# Substitutions in a minibinder against a DsbA family protein

The starting design is an 86-residue minibinder that rests its second and third helices against a DsbA family protein from Hyphomicrobiales.

Target: MPEIQMTKRTLLGGLAMGSLGTALLSTGGTAFAEDVKLPDSIGKVDMAEALKPGPLPEIAEGDENAPVKIIEYYSLTCPHCENFQKVTYPAIKKDYIDTGKVYYLFREFPFDPRAMAGFMLARCAPNGKYLPFVDLMFSQQRTWATAEDGSAAMLQMAKLAGFTQESFQACLTDQKLLDDVNTIRDRAEKEFGVNATPTFLINGEKYAGDMPVDTMSALINSML

Starting design: SKEAERRAVEKYARELEEELRAAPPEEYGDVYFLLFGKYAFKLSETLYEELGSSEDEVVKGGFAFGDASFEILQQVQREYEARKRQ

Computed backbone of the complex, before any changes:
Amino acid sequence: MPEIQMTKRTLLGGLAMGSLGTALLSTGGTAFAEDVKLPDSIGKVDMAEALKPGPLPEIAEGDENAPVKIIEYYSLTCPHCENFQKVTYPAIKKDYIDTGKVYYLFREFPFDPRAMAGFMLARCAPNGKYLPFVDLMFSQQRTWATAEDGSAAMLQMAKLAGFTQESFQACLTDQKLLDDVNTIRDRAEKEFGVNATPTFLINGEKYAGDMPVDTMSALINSML
Amino acid sequence: SKEAERRAVEKYARELEEELRAAPPEEYGDVYFLLFGKYAFKLSETLYEELGSSEDEVVKGGFAFGDASFEILQQVQREYEARKRQ
Repeated sequence: MPEIQMTKRTLLGGLAMGSLGTALLSTGGTAFAEDVKLPDSIGKVDMAEALKPGPLPEIAEGDENAPVKIIEYYSLTCPHCENFQKVTYPAIKKDYIDTGKVYYLFREFPFDPRAMAGFMLARCAPNGKYLPFVDLMFSQQRTWATAEDGSAAMLQMAKLAGFTQESFQACLTDQKLLDDVNTIRDRAEKEFGVNATPTFLINGEKYAGDMPVDTMSALINSML
Repeated sequence: SKEAERRAVEKYARELEEELRAAPPEEYGDVYFLLFGKYAFKLSETLYEELGSSEDEVVKGGFAFGDASFEILQQVQREYEARKRQ
């Protein structure tokens, strides 16, 4: 009876080519107009309040006067956050942020101490290069987040971004920086009900979870 | 010393666990991060001021404490979820 799962294996391989074309084409016209289902909001927030800066400089891209404002709460150790940054965010940046339609804010929401350390390092990054550091950390997430020696793994990452051993140690022993990142996390949880990553506040509506490009694009377009 | 530093990490992880288990289960995640900040600070004071640890040793101790305390959070959460299914 162990070979019954071989049938599932064969189904996945064979059906990926066969079933895709016919099902989609059968319903394409009208279904395509309705294909992108907007996600349900999981609650409302006071967006004017949410947009007020916390204790650390805002990490933002786009025109602050854009008609759509997005706050992303994220964690550097979250695989869904890594996937969003790799798959969805580049298209959103190109099509909405760089074109003045979206103002996009990045807010730290660490779930674990390595995520906390990563955000502290991002805030200390040489020449204020927060987002390039975040991109580097996400690109190597599995390496440093699961390494047995976290301090050694994260030191190697930091050195790629221009840290010295001295600046790395000074950053990670900065108690005020740790407290300030915790304040951002606590405010998100207590004032806006953030309890998962990624979580998006978009013009006062709250959405939890990773989003494909077409889903987030449709959502933004509905608010333009 | 290395042994004294390890004992300090274990001490503060145990103190964190005691306070965490006293919190309402639905608040474990939030309470954990408050306790992490509190005990990370106490650990750094102990390592710097009582043990004379270098900055490198304090950073390493902080990661060791983070790993130990996060494992405690995960265990406490697993225990609650198991009880909830009964």

On binder helix 2, D30 pairs with target R185, while F33, F36 and F41 lie against the target around F111, P113 and Q175. On helix 3, E55, D56 and V59 gather at target Q169, F63 covers a patch around M154, D67 pairs with R114, and F70 meets D112 and P113.

Every structure is computed, and every effect comes from comparing predicted interfaces, not from measurement. Each mutant is made from, and judged against, the baseline: the best design so far.

## Around target Q169 and the P110 to R114 stretch

Q: Binder D56 hydrogen-bonds to target Q169. Is D56N expected to keep, gain or lose binding?

A: It is likely to lose a great deal. No reliable pose emerges. Asparagine can still hydrogen-bond, so the negative charge may be what matters.

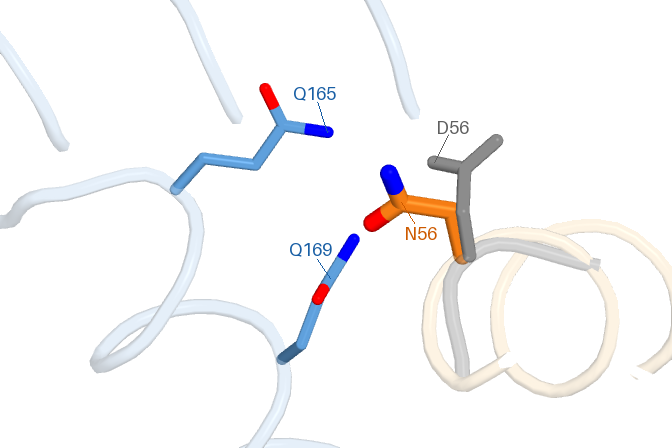
D56N overlaid on the baseline pose, with the old side chain gray, the new one orange, and target Q165 and Q169 blue. The close-ups each come from a single predicted structure, whose polar contacts are dashed; a bond that most other predictions lack is treated as absent in the text.

Q: Binder F33 lies against target P110, F111 and R185. Does F33M compromise recognition?

A: No, predicted recognition improves greatly, and this mutant becomes the baseline. Methionine keeps those partners, adds target D112 and M116, and forms a backbone hydrogen bond to N182. The pose shifts: binder Y32, L34 and E55 reach target P113, D186 and T173 respectively, while binder F63 leaves A117. A flexible, nonpolar chain probably fits here better than a rigid ring.

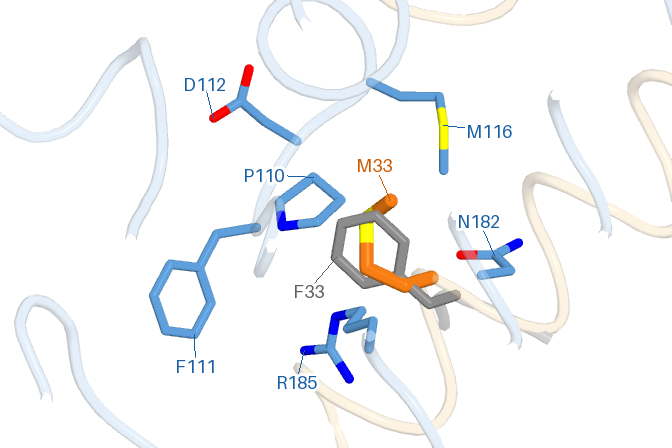
F33M with target P110, F111, D112, M116, N182 and R185.

Q: Binder G66 only grazes target P113. Does G66V sacrifice binding strength?

A: Yes, predicted strength falls sharply. The binder cannot be placed with confidence, perhaps because branched valine finds no room where helix 3 passes the target.

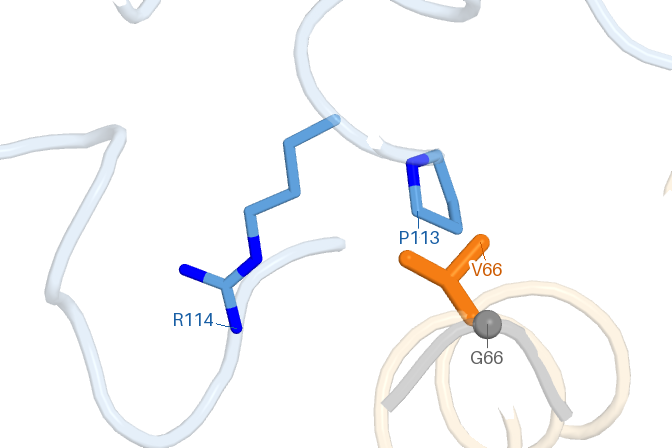
G66V overlaid on the baseline pose, near target P113 and R114.

Q: Binder D67 forms a salt bridge with target R114. Does D67P bind more tightly than the baseline?

A: No, it is predicted to bind far less tightly, with no dependable pose. Proline removes the charge and tends to disrupt helices, and either could be responsible.

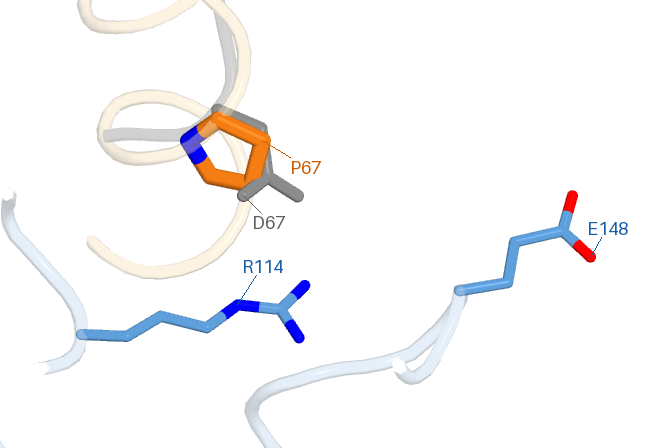
D67P overlaid on the baseline pose, near target R114 and E148.

## Helix 2 along target Q175 to K190

Q: Binder F41 rests on target Q175. Is F41L a gain or a loss for binding?

A: Seemingly a large loss, as the predicted complex becomes uncertain. Leucine may lack the reach to cover Q175.

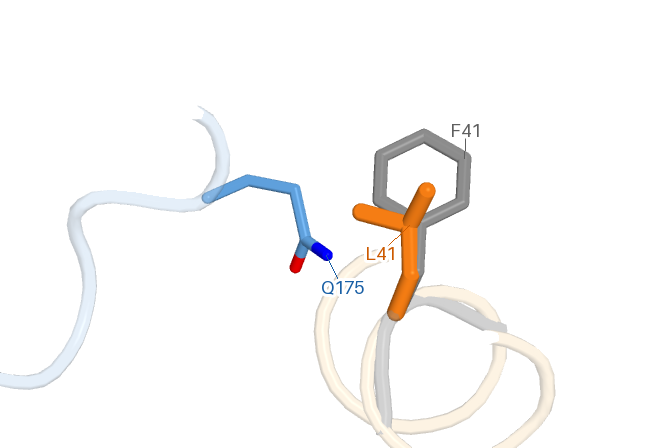
F41L overlaid on the baseline pose, beside target Q175.

Q: Binder G37 skims target Q175, L178 and N182. Should we expect G37N to keep, gain or lose binding?

A: A heavy loss is expected. Asparagine contacts L178 and hydrogen-bonds to N182, but the pose moves and binder M33 loses its backbone bond to N182. The added bulk seems to push the helix out of place.

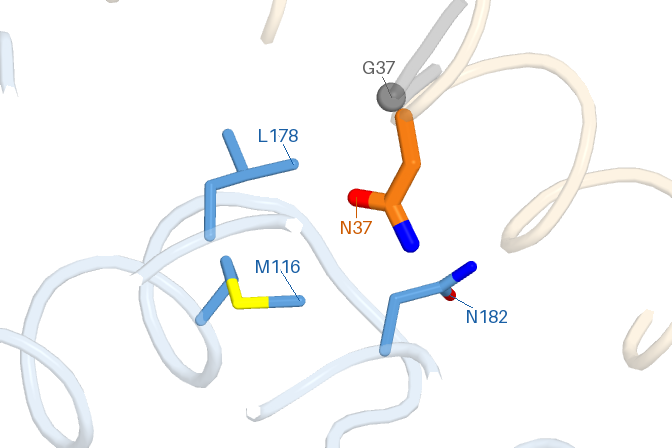
G37N with target M116, L178 and N182.

Q: Back at binder F41, which leans on target Q175, does F41R compromise recognition?

A: No, modelled recognition improves, and F41R joins F33M in the baseline. Arginine still lies along Q175 and adds a salt bridge to target D179. Its long chain plausibly replaces the ring's packing while bringing a positive charge near an acid.

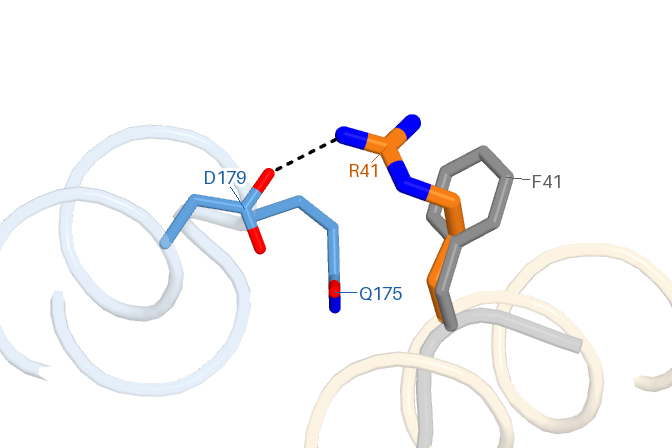
F41R with target Q175 and D179.

Q: Binder G37 sits just within reach of target Q175, L178 and N182. Does G37T sacrifice strength?

A: Yes, computed strength drops steeply, and no convincing pose remains. Threonine, like asparagine, is probably too large for this gap.

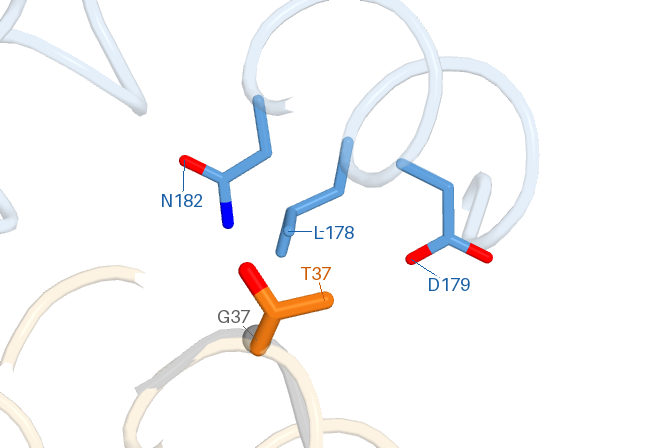
G37T overlaid on the baseline pose, near target L178, D179 and N182.

Q: Binder M33 nestles among target P110, F111, D112, M116 and R185, with a backbone bond to N182. Does M33Q bind more tightly than the baseline?

A: No, far less tightly in the prediction. Glutamine hydrogen-bonds to the backbone of F111 but packs only against F111 and R185, and binder L34 loses target D186. Since the side chains are similar in length, this pocket appears to prefer a nonpolar one.

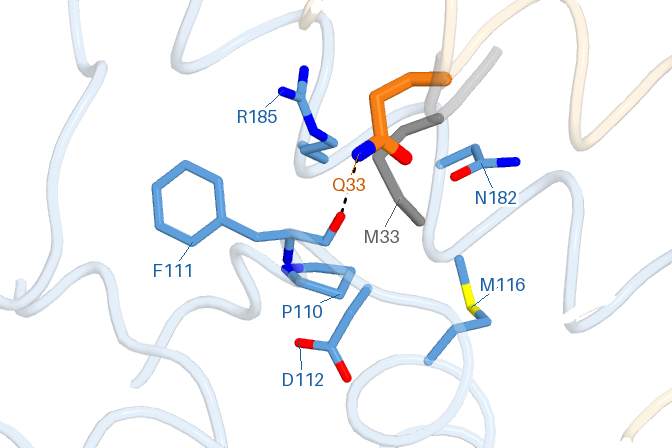
M33Q with target P110, F111, D112, M116, N182 and R185.

Q: Binder D30 pairs with target R185 but also lies against the like-charged E189. Is D30R a gain or a loss?

A: A predicted gain, and D30R is carried forward. Arginine bridges to target D186 and contacts E189 and K190. A positive charge likely suits these acids, despite K190 nearby. Elsewhere, binder G37 gains a backbone hydrogen bond to target Q175, while binder D56 loses its bond to Q169, suggesting that bond is dispensable.

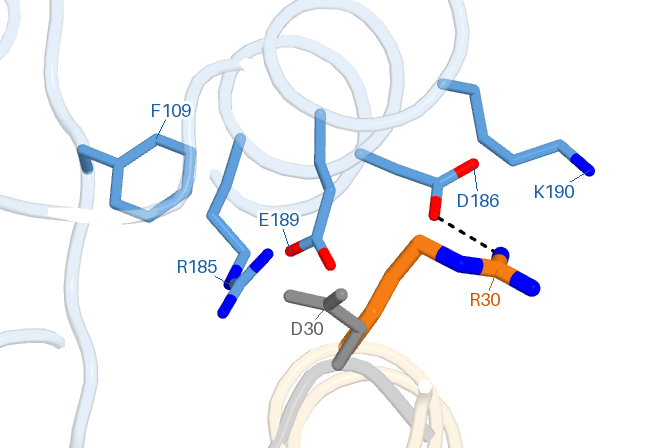
D30R with target F109, R185, D186, E189 and K190.

Q: Binder G37 now has a backbone hydrogen bond to target Q175. Is G37A expected to keep, gain or lose binding?

A: It is expected to keep it, and the baseline retains glycine. The backbone bond persists, so a methyl group apparently fits where asparagine and threonine do not.

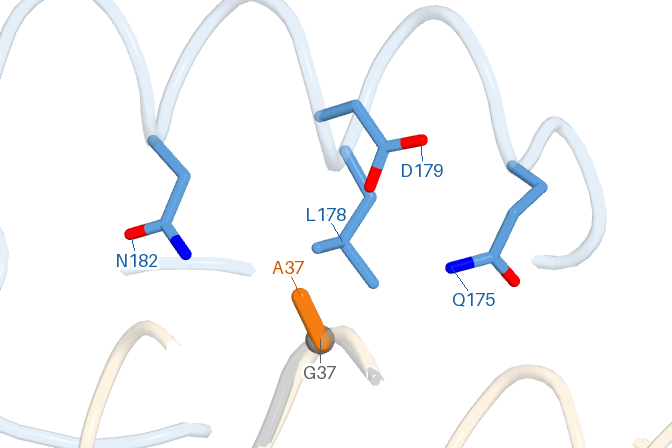
G37A with target Q175, L178, D179 and N182.

## The surface from target G150 to L178

Q: Binder F63 covers target G150, S151, M154 and L172. Does F63H compromise recognition?

A: Yes, predicted recognition suffers badly, leaving no trustworthy pose. Histidine is smaller and more polar, probably a poor match for the greasy M154 and L172.

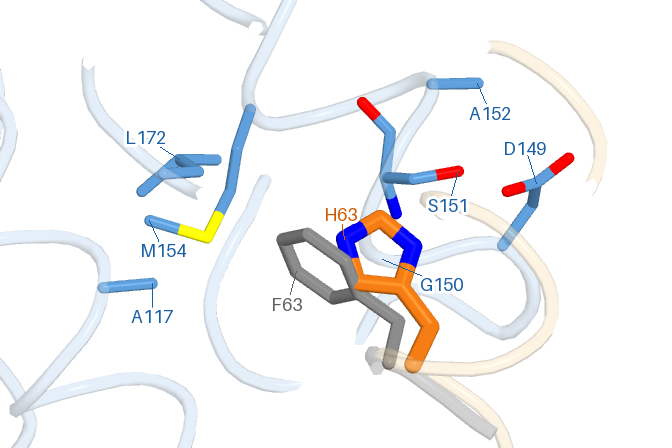
F63H overlaid on the baseline pose, with target residues including G150, S151, M154 and L172.

Q: Binder A40 brushes target Q175 and L178. Does A40S sacrifice strength?

A: No, computed strength is preserved, and the baseline stands. Serine makes equally faint contact, though binder R41 gains a backbone hydrogen bond to Q175. Either small residue seems to fit.

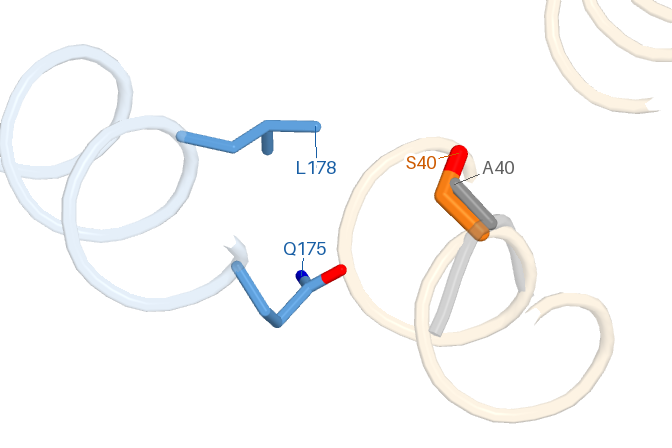
A40S with target Q175 and L178.

Q: Binder Y48 scarcely reaches target T173. Does Y48F bind more tightly than the baseline?

A: No, it is modelled to bind about as tightly, so tyrosine stays. The ring remains marginal, suggesting the hydroxyl contributes little. Binder D56 regains its bond to target Q169 and binder V58 meets T173, without evident benefit.

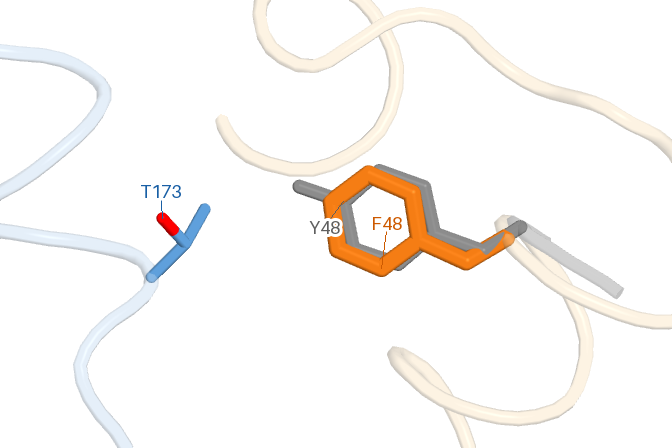
Y48F beside target T173.

## Around target P113 and the interface rim

Q: Binder Y32 leans on target P113. Is Y32M a gain or a loss?

A: Seemingly neither: the prediction is a wash, and the baseline holds. Methionine only grazes target F111 and P113, but binder M33 picks up P113 and binder F63 regains A117, which may compensate.

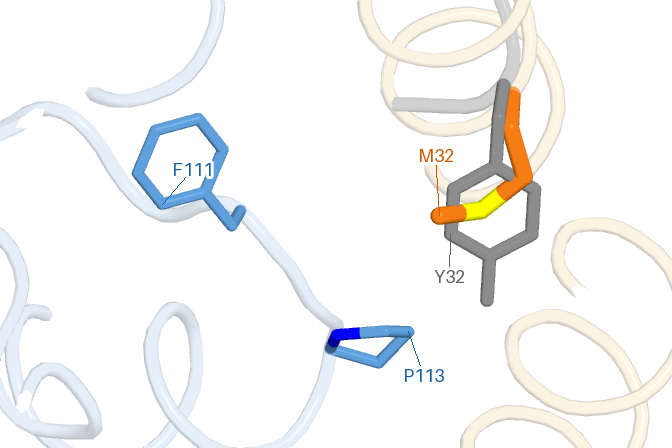
Y32M with target F111 and P113.

Q: Binder K42 has no consistent contact with the target. Should K42Y keep, gain or lose binding?

A: It is predicted to keep it, and lysine stays. Tyrosine finds no lasting partner either, which probably explains the indifference.

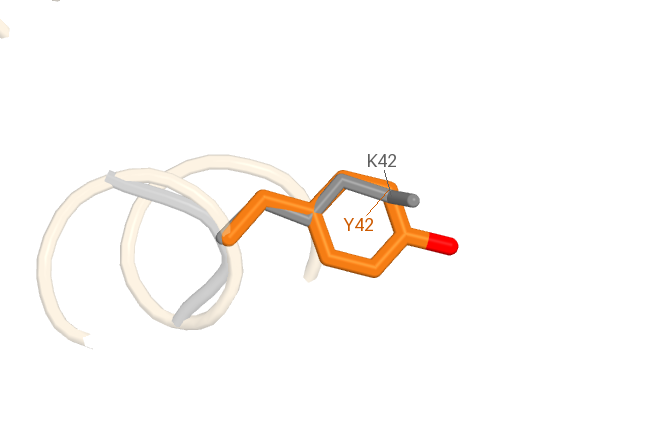
K42Y, with no target residue close enough to draw.

Q: Binder F36 sits against target P113. Does F36I compromise recognition?

A: No, modelled recognition is essentially unaffected, and the baseline is unchanged. Isoleucine also covers P113, so an aromatic ring seems unnecessary. Binder R41 picks up bonds to target Q175 and D179, and binder D56 to Q169, with no net advantage.

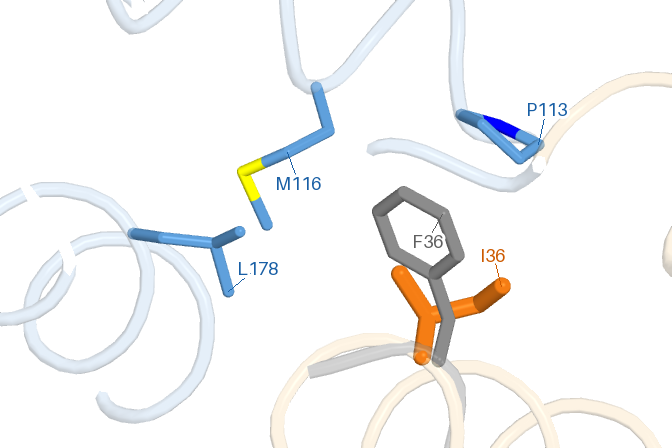
F36I with target P113, M116 and L178.

Q: Binder E55 touches target Q169. Does E55S sacrifice strength?

A: No, predicted strength is preserved, though the substitution is not carried forward. Serine still meets Q169, and binder R41 regains its bridge to target D179. Glutamate's length and charge appear optional here.

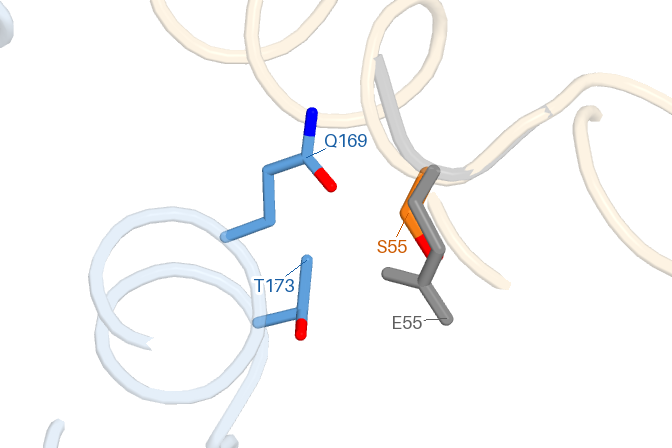
E55S with target Q169 and T173.

## The whole interface

The best design overall is F33M+F41R+D30R. Its predicted interface is confident and ranks far above that of the starting design.

Final design: SKEAERRAVEKYARELEEELRAAPPEEYGRVYMLLFGKYARKLSETLYEELGSSEDEVVKGGFAFGDASFEILQQVQREYEARKRQ

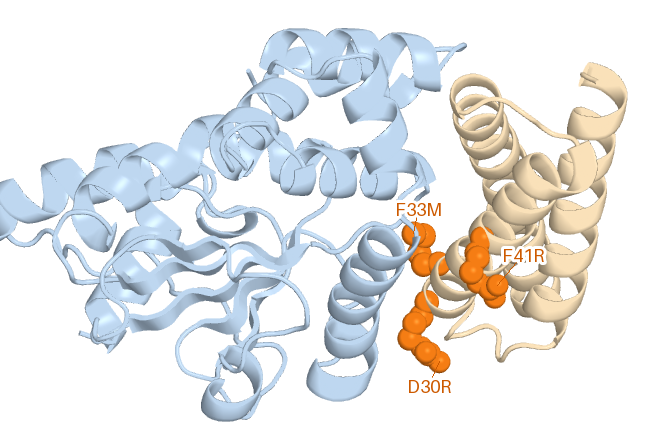
The final complex, with the target pale blue, the binder pale orange, and side chains that differ from the start as orange spheres.

On binder helix 2, the predictions favor a flexible, nonpolar methionine at 33, in the pocket by target F111 and M116. They favor arginine at 30, facing target D186 and E189, and at 41, along target Q175, although its bridge to D179 comes and goes and is absent from the final model. On helix 3, they favor keeping phenylalanine at 63, aspartate at 56, and aspartate at 67 opposite target R114, though each is compared with only one alternative.

Where the helices pass close to the target, small residues fare best: glycine or alanine at binder position 37, and glycine at 66. Positions 32, 36, 40, 42, 48 and 55 tolerate the substitutions tried. The predictions argue against larger side chains at 37 or 66, polar replacements at 33 or 63, leucine at 41, asparagine at 56 and proline at 67.